# Redesigning an antibody interface with a Clostridium DUF3139 protein

The target was a DUF3139 domain-containing protein from Clostridium.

Target sequence: MKIFQKKYIFITIFILLAFNNIFLRYRIFSIGDQKEREQILSSTIWKLHKEGYDAKEIKNITVQYNALKGGLLPYEVLVVFSTNPSRAYLYSWVDVHKKGKEVERIGECASNF

Starting antibody Fv, with the heavy and light chains each numbered sequentially: VH: QVQLQQSGPELVKPGASVKMSCKASGYTFTRYNIGWVKQRTGQGLEWIGEIDPGNGNTYYNEKFKDKATLTADKSSNTAYMQLSSLTSEDSAVYFCAREGNLPLGGFAYWGQGTTVTVSS VL: DIELTQSPASLSASVGETVTITCRASGNANKHLAWYQQKQGKSPQLLVYKASTLADGVPSRFSGSGSGTQYSLKINSLQPEDFGSYYCQHPNGDNTITFGGGTKLEIK

All structures and outcomes described here were predicted by computer, and none was tested in the laboratory.

## The heavy CDR3 loop and its surroundings

The first candidate, heavy Pro103Gly, was predicted to bind more weakly than the starting design. In the third complementarity-determining region (CDR3) of the heavy chain, the proline had rested against target Phe81 and Tyr89 while its backbone formed a hydrogen bond with target Tyr53. With glycine there, the antibody could not be placed reliably on the target. Proline offers a nonpolar ring and restricts the backbone, so glycine probably cost both packing surface and loop rigidity. The starting design remained the running best.

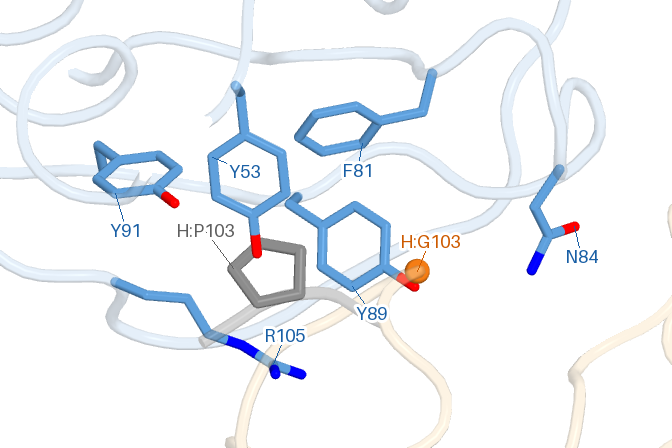
Heavy Pro103Gly is laid onto the earlier pose, with the old side chain in gray, the new residue in orange and target residues, including Tyr53, Phe81 and Tyr89, in blue. In every panel, a dashed line is a polar contact in that particular model; the description keeps to bonds found in a majority of the models.

With heavy Tyr59Lys, in CDR2, predicted binding was stronger. The tyrosine had only grazed target Arg87, and the lysine made no lasting contact, so the contacts at this position did not explain the gain. Elsewhere, heavy Arg31 and Tyr32 settled against target Gly107, and heavy Arg31 formed a main-chain hydrogen bond with target Glu108. Some contacts were lost, including the hydrogen bond from heavy Asn33 to that glutamate. This candidate became the running best.

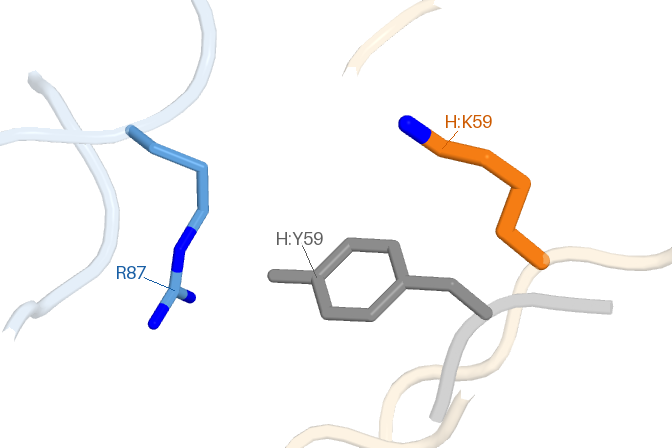
Heavy Tyr59Lys is shown beside target Arg87.

The next candidate combined heavy Leu102Phe, heavy Leu104Asp and light Gly93Glu, and it was predicted to bind far worse. Heavy Leu102 had lain against target Glu51 and heavy Leu104 against target Phe81, while light Gly93 had brushed target Asn84. No dependable binding arrangement emerged for the variant. Placing a charged aspartate beside an aromatic ring may have been costly, but the effect could not be assigned to any single change. All three were discarded.

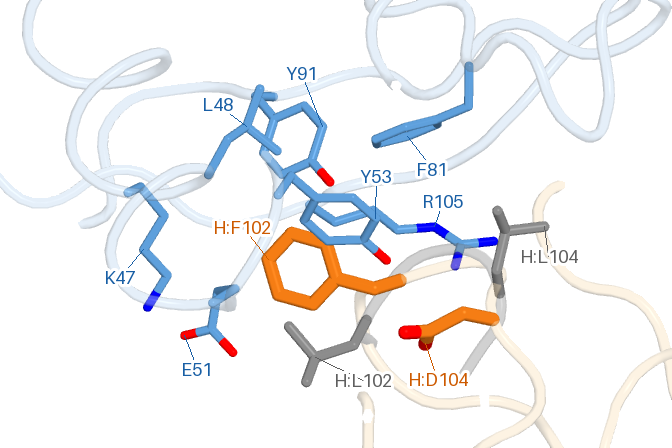
Heavy Leu102Phe and Leu104Asp are shown among target residues that include Glu51, Tyr53 and Phe81.

Heavy Pro103His was predicted to destabilize the complex severely. In the running best, the proline nestled among target Tyr53, Phe81, Tyr89 and Arg105, whereas the histidine variant had no well-defined position on the target. Histidine is larger and more polar, and it does not constrain the backbone as proline does. Together with the glycine result, this suggested that the site suited a compact, rigid, nonpolar residue, and proline stayed.

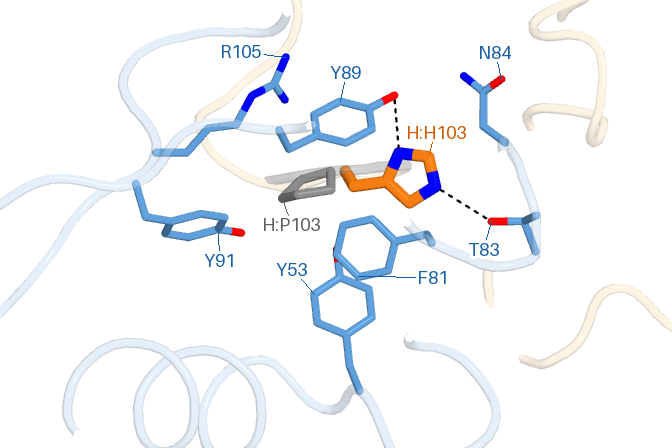
Heavy Pro103His appears with nearby target residues, including Tyr53, Phe81, Tyr89 and Arg105.

Heavy Leu102Ile left predicted binding essentially unchanged. Isoleucine leaned against Glu51, in a target helix, just as leucine had. The two side chains have the same size and differ in branching, a distinction to which this contact seemed indifferent. The running best kept its leucine.

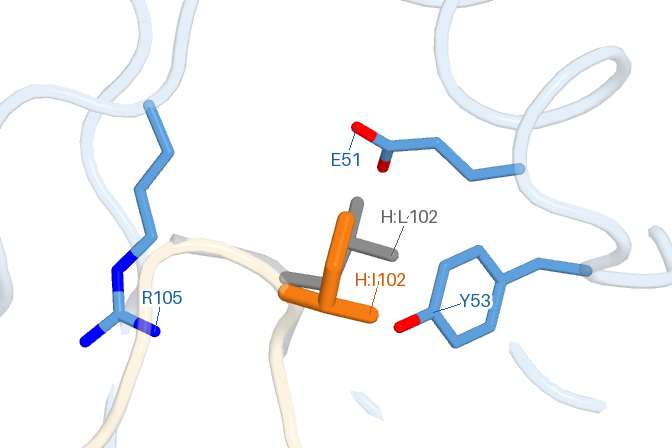
Heavy Leu102Ile is drawn with target Glu51, Tyr53 and Arg105.

In light CDR1, the change His32Gln gave weaker predicted binding and was not retained. The histidine had lain against target Tyr53 and hydrogen-bonded to target Glu57. Glutamine instead touched and hydrogen-bonded to target Thr83, which light Asn30 now also reached, while light Asp94 lost contact with target Pro85. The new interactions with the threonine apparently did not make up for those of the histidine ring.

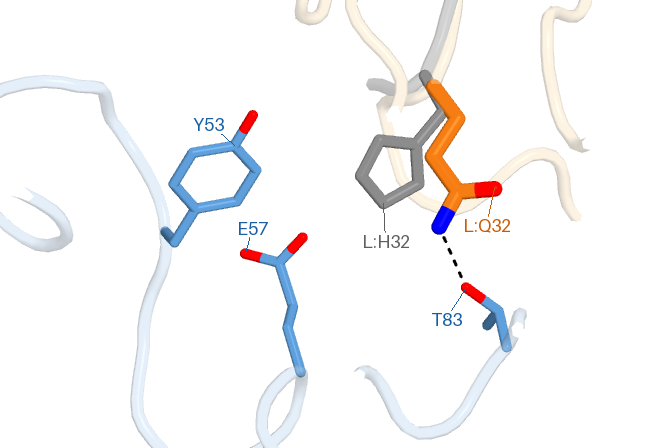
Light His32Gln is shown with target Tyr53, Glu57 and Thr83.

Back in heavy CDR3, the Asn101Gly candidate was predicted to bind worse. Asparagine had made only glancing contact with target Arg105, yet without it the placement of the antibody became uncertain. Lost contacts therefore explained little. Glycine may have loosened the loop that presented heavy Pro103 to the target, and the running best kept asparagine.

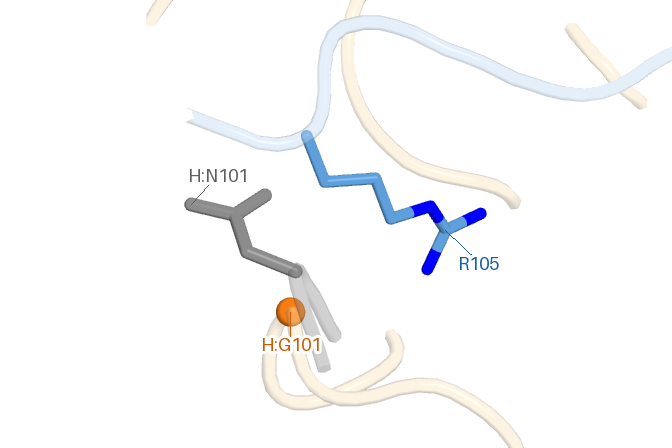
Heavy Asn101Gly appears next to target Arg105.

## Heavy CDR1 and the facing target strand

The candidate carrying heavy Tyr32Arg was predicted to bind more tightly and became the running best. Tyrosine had stretched along target Arg105, Ile106 and Gly107. Arginine lay against target Arg105 and hydrogen-bonded to its backbone, although this brought like charges close together.

Nearby, heavy Arg31 exchanged its contacts with target Gly107 and Glu108 for a salt bridge to target Glu104, and heavy Asn33 bonded to target Glu108 through its side chain in place of its backbone. Heavy Asp52 also came close to that glutamate. The new polar interactions presumably outweighed the repulsions, a reminder that charge alone can be a poor guide when a long side chain can reach the backbone.

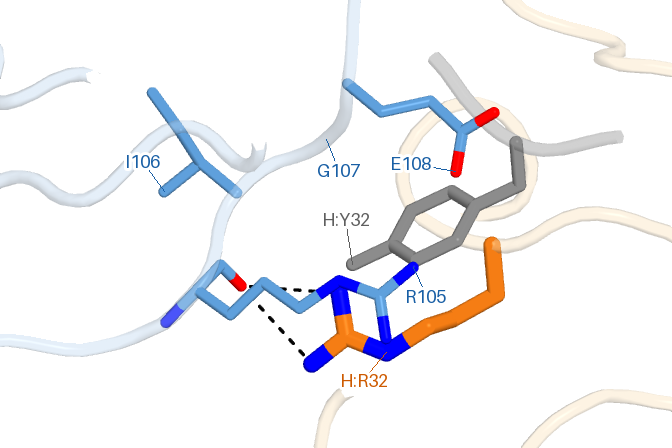
Heavy Tyr32Arg is shown along target Arg105, Ile106, Gly107 and Glu108.

At the adjacent position, heavy Arg31Tyr was predicted to destabilize the complex. Tyrosine preserved the contact with target Ile106 but could not form the salt bridge to target Glu104. Farther away, heavy Leu104 parted from target Thr83 and Asn84, light Asn92 lost its hydrogen bond to the target Thr83 backbone, and heavy Lys59 approached the similarly charged target Arg87. Any of these shifts could have contributed, and the candidate was set aside.

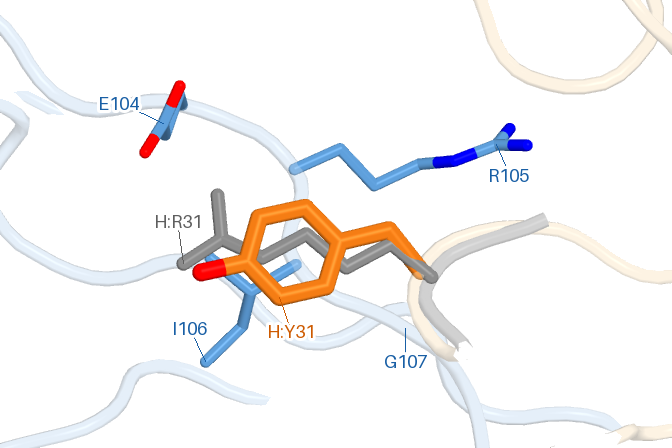
Heavy Arg31Tyr is drawn with target Glu104, Arg105, Ile106 and Gly107.

## Acidic side chains of the heavy chain

Predicted binding was much weaker with heavy Glu99Gln. This CDR3 glutamate had formed a salt bridge with target Arg105 while lying near target Glu108, and the glutamine variant yielded no trustworthy model of the complex. Because glutamine keeps nearly the same shape without the charge, the attraction to the arginine probably mattered much more than the repulsion from the glutamate. Heavy Glu99 was retained.

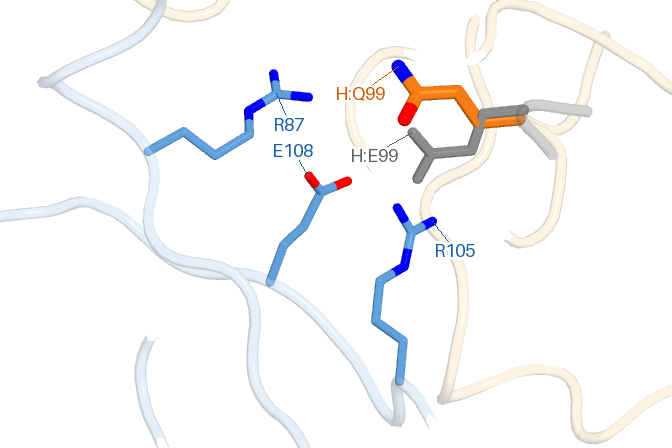
Heavy Glu99Gln appears with target Arg87, Arg105 and Glu108.

Heavy Glu50Ser, in CDR2, was predicted to bind more weakly. This glutamate also sat near target Glu108, but it had a salt bridge to target Arg87, whereas the short serine made no consistent contact. Light Gly93 lost its backbone hydrogen bond to the same arginine, and contacts around target Thr83 were rearranged. Once again the ion pair seemed worth the nearby repulsion, and the running best stood.

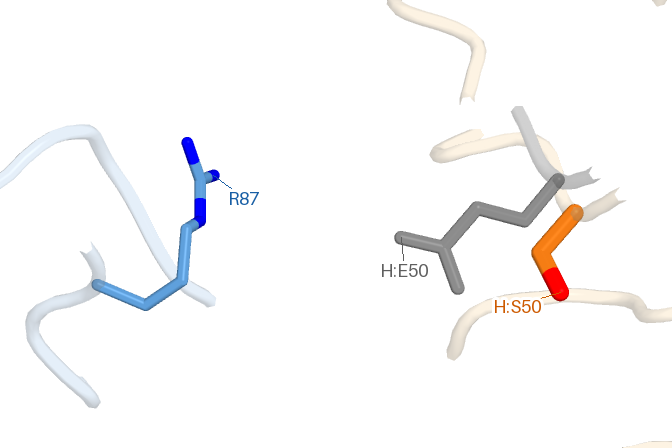
Heavy Glu50Ser is shown beside target Arg87.

Heavy Asp52Asn, in the same loop, was predicted to stabilize the complex. Aspartate had held a negative charge near target Glu108, and asparagine replaced that repulsion with a hydrogen bond to the glutamate's backbone. Unlike heavy Glu50 and Glu99, this acid had no salt bridge with the target to lose, which probably explained why a neutral hydrogen-bond donor served better. The change was carried forward.

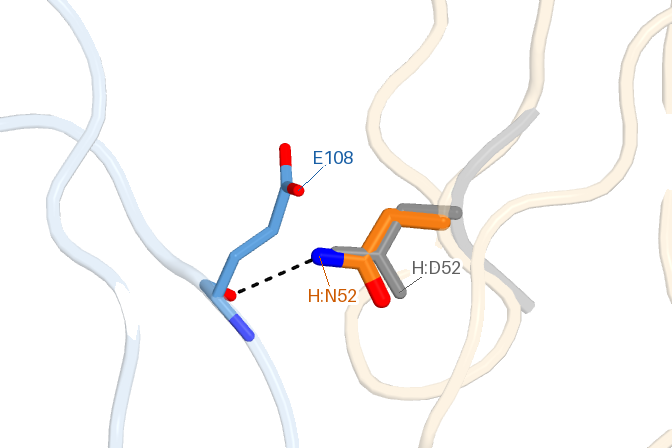
Heavy Asp52Asn is drawn next to target Glu108.

## Heavy-chain contacts from target Glu104 to Glu108

A candidate joining heavy Arg31Tyr, Lys59Tyr and Asn101Asp was predicted to bind better and became the running best. Heavy Tyr31 stayed against target Ile106 but gave up the salt bridge to target Glu104. Where lysine had only skimmed target Arg87, the restored heavy Tyr59 hydrogen-bonded to target Glu108. Heavy Asp101 formed a backbone hydrogen bond to target Arg105, which asparagine had scarcely reached. In addition, heavy Asn52 gained a bond to the target Glu108 side chain, and heavy Glu99 no longer lay close to that charge.

No single change could be credited. Heavy Arg31Tyr alone had been unfavorable, and tyrosine at heavy position 59 had earlier done worse than lysine, at a time when it made no bond to target Glu108. The value of a side chain seemed to depend on its neighbors.

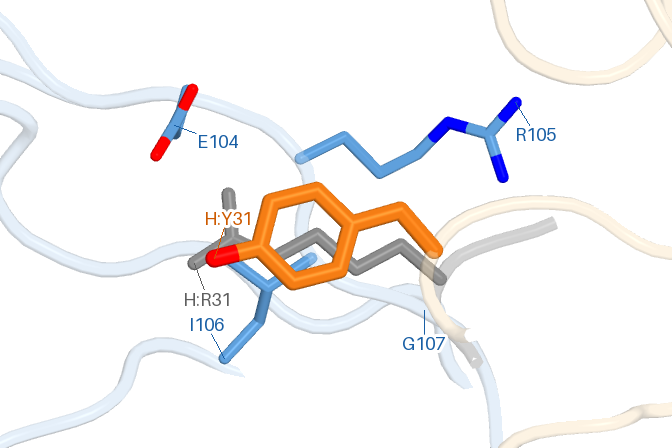
Heavy Arg31Tyr is shown with target Glu104, Arg105, Ile106 and Gly107.

With heavy Tyr59Ile, predicted binding was weaker. Isoleucine had no hydroxyl to offer target Glu108 and made only marginal contact with target Arg87. Heavy Asn52 also lost its bond to the glutamate's side chain. New contacts from heavy Leu104 and light Asn92 to target Asn84 apparently did not compensate, and tyrosine was kept.

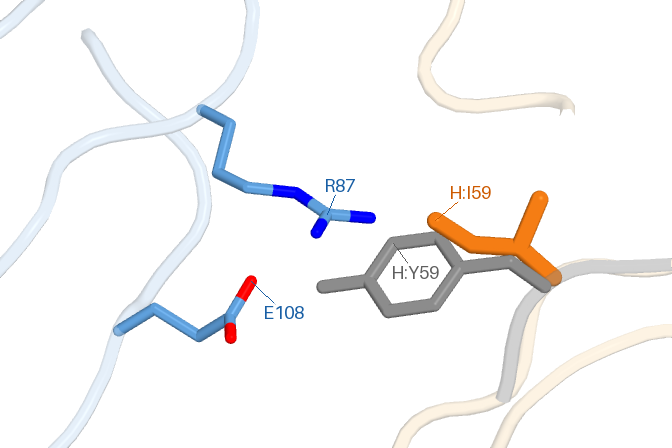
Heavy Tyr59Ile appears with target Arg87 and Glu108.

The heavy Tyr59Val candidate was predicted to bind worse than the running best and was dropped. Valine made no sustained contact with the target. The bonds from heavy positions 52 and 59 to the target Glu108 side chain disappeared, as did the backbone bonds from heavy Gly100 and Asp101 to target Arg105. Both aliphatic replacements thus suggested that, in this setting, tyrosine's reach and hydroxyl supported a wider polar network.

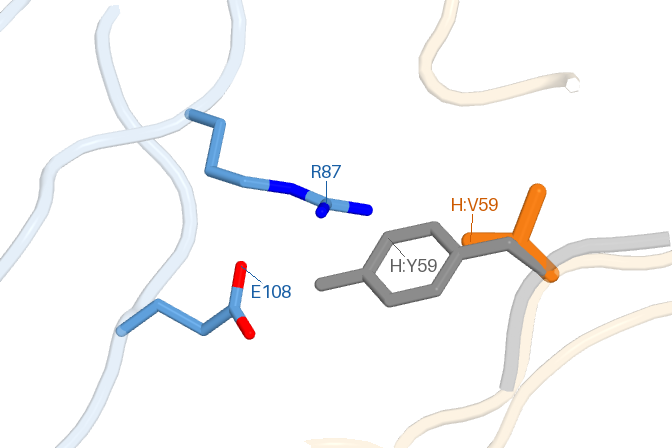
Heavy Tyr59Val is drawn with target Arg87 and Glu108.

## The interface as a whole

The best design overall was the candidate that introduced heavy Arg31Tyr, Lys59Tyr and Asn101Asp together, and it was predicted to bind far more tightly than the starting antibody. Its net changes were heavy Arg31Tyr, Tyr32Arg, Asp52Asn and Asn101Asp, since heavy position 59 had returned to tyrosine. The light chain was unchanged, and the interface was modelled with confidence.

Final sequences: VH: QVQLQQSGPELVKPGASVKMSCKASGYTFTYRNIGWVKQRTGQGLEWIGEINPGNGNTYYNEKFKDKATLTADKSSNTAYMQLSSLTSEDSAVYFCAREGDLPLGGFAYWGQGTTVTVSS VL: DIELTQSPASLSASVGETVTITCRASGNANKHLAWYQQKQGKSPQLLVYKASTLADGVPSRFSGSGSGTQYSLKINSLQPEDFGSYYCQHPNGDNTITFGGGTKLEIK

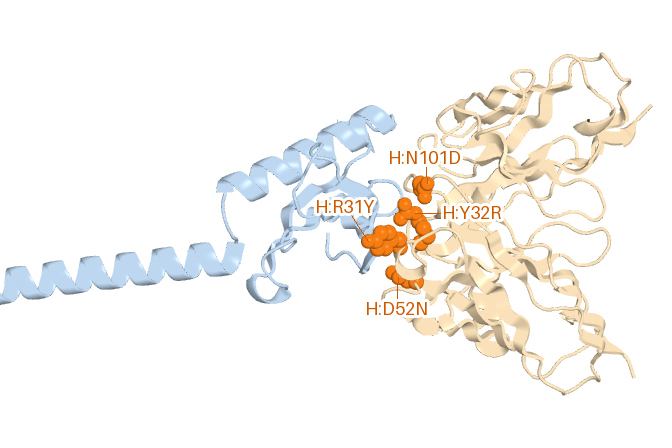
The whole final complex is shown with the target in pale blue, the antibody in pale orange and the side chains that differ from the start as orange spheres.

The predictions favored a compact, rigid proline at heavy position 103, set against target Tyr53, Phe81 and Tyr89. Beside it, heavy position 102 accepted leucine or isoleucine, while heavy Leu104 touched target Phe81 but was never changed alone. They also favored glutamates at heavy positions 99 and 50, paired with target Arg105 and Arg87 respectively, an arginine at heavy position 32 reaching the target backbone, and a histidine at light position 32 facing target Glu57.

Around target Glu108, the preferred arrangement used neutral hydrogen-bond donors: heavy Asn33, Asn52 and, in the final setting, Tyr59. Heavy Tyr31 and Asp101 were supported only as part of a combination. The predictions argued against glycine at heavy position 101 or 103, histidine in place of the proline, branched aliphatic residues at heavy position 59, and an acid near target Glu108 unless it also had a target arginine to pair with.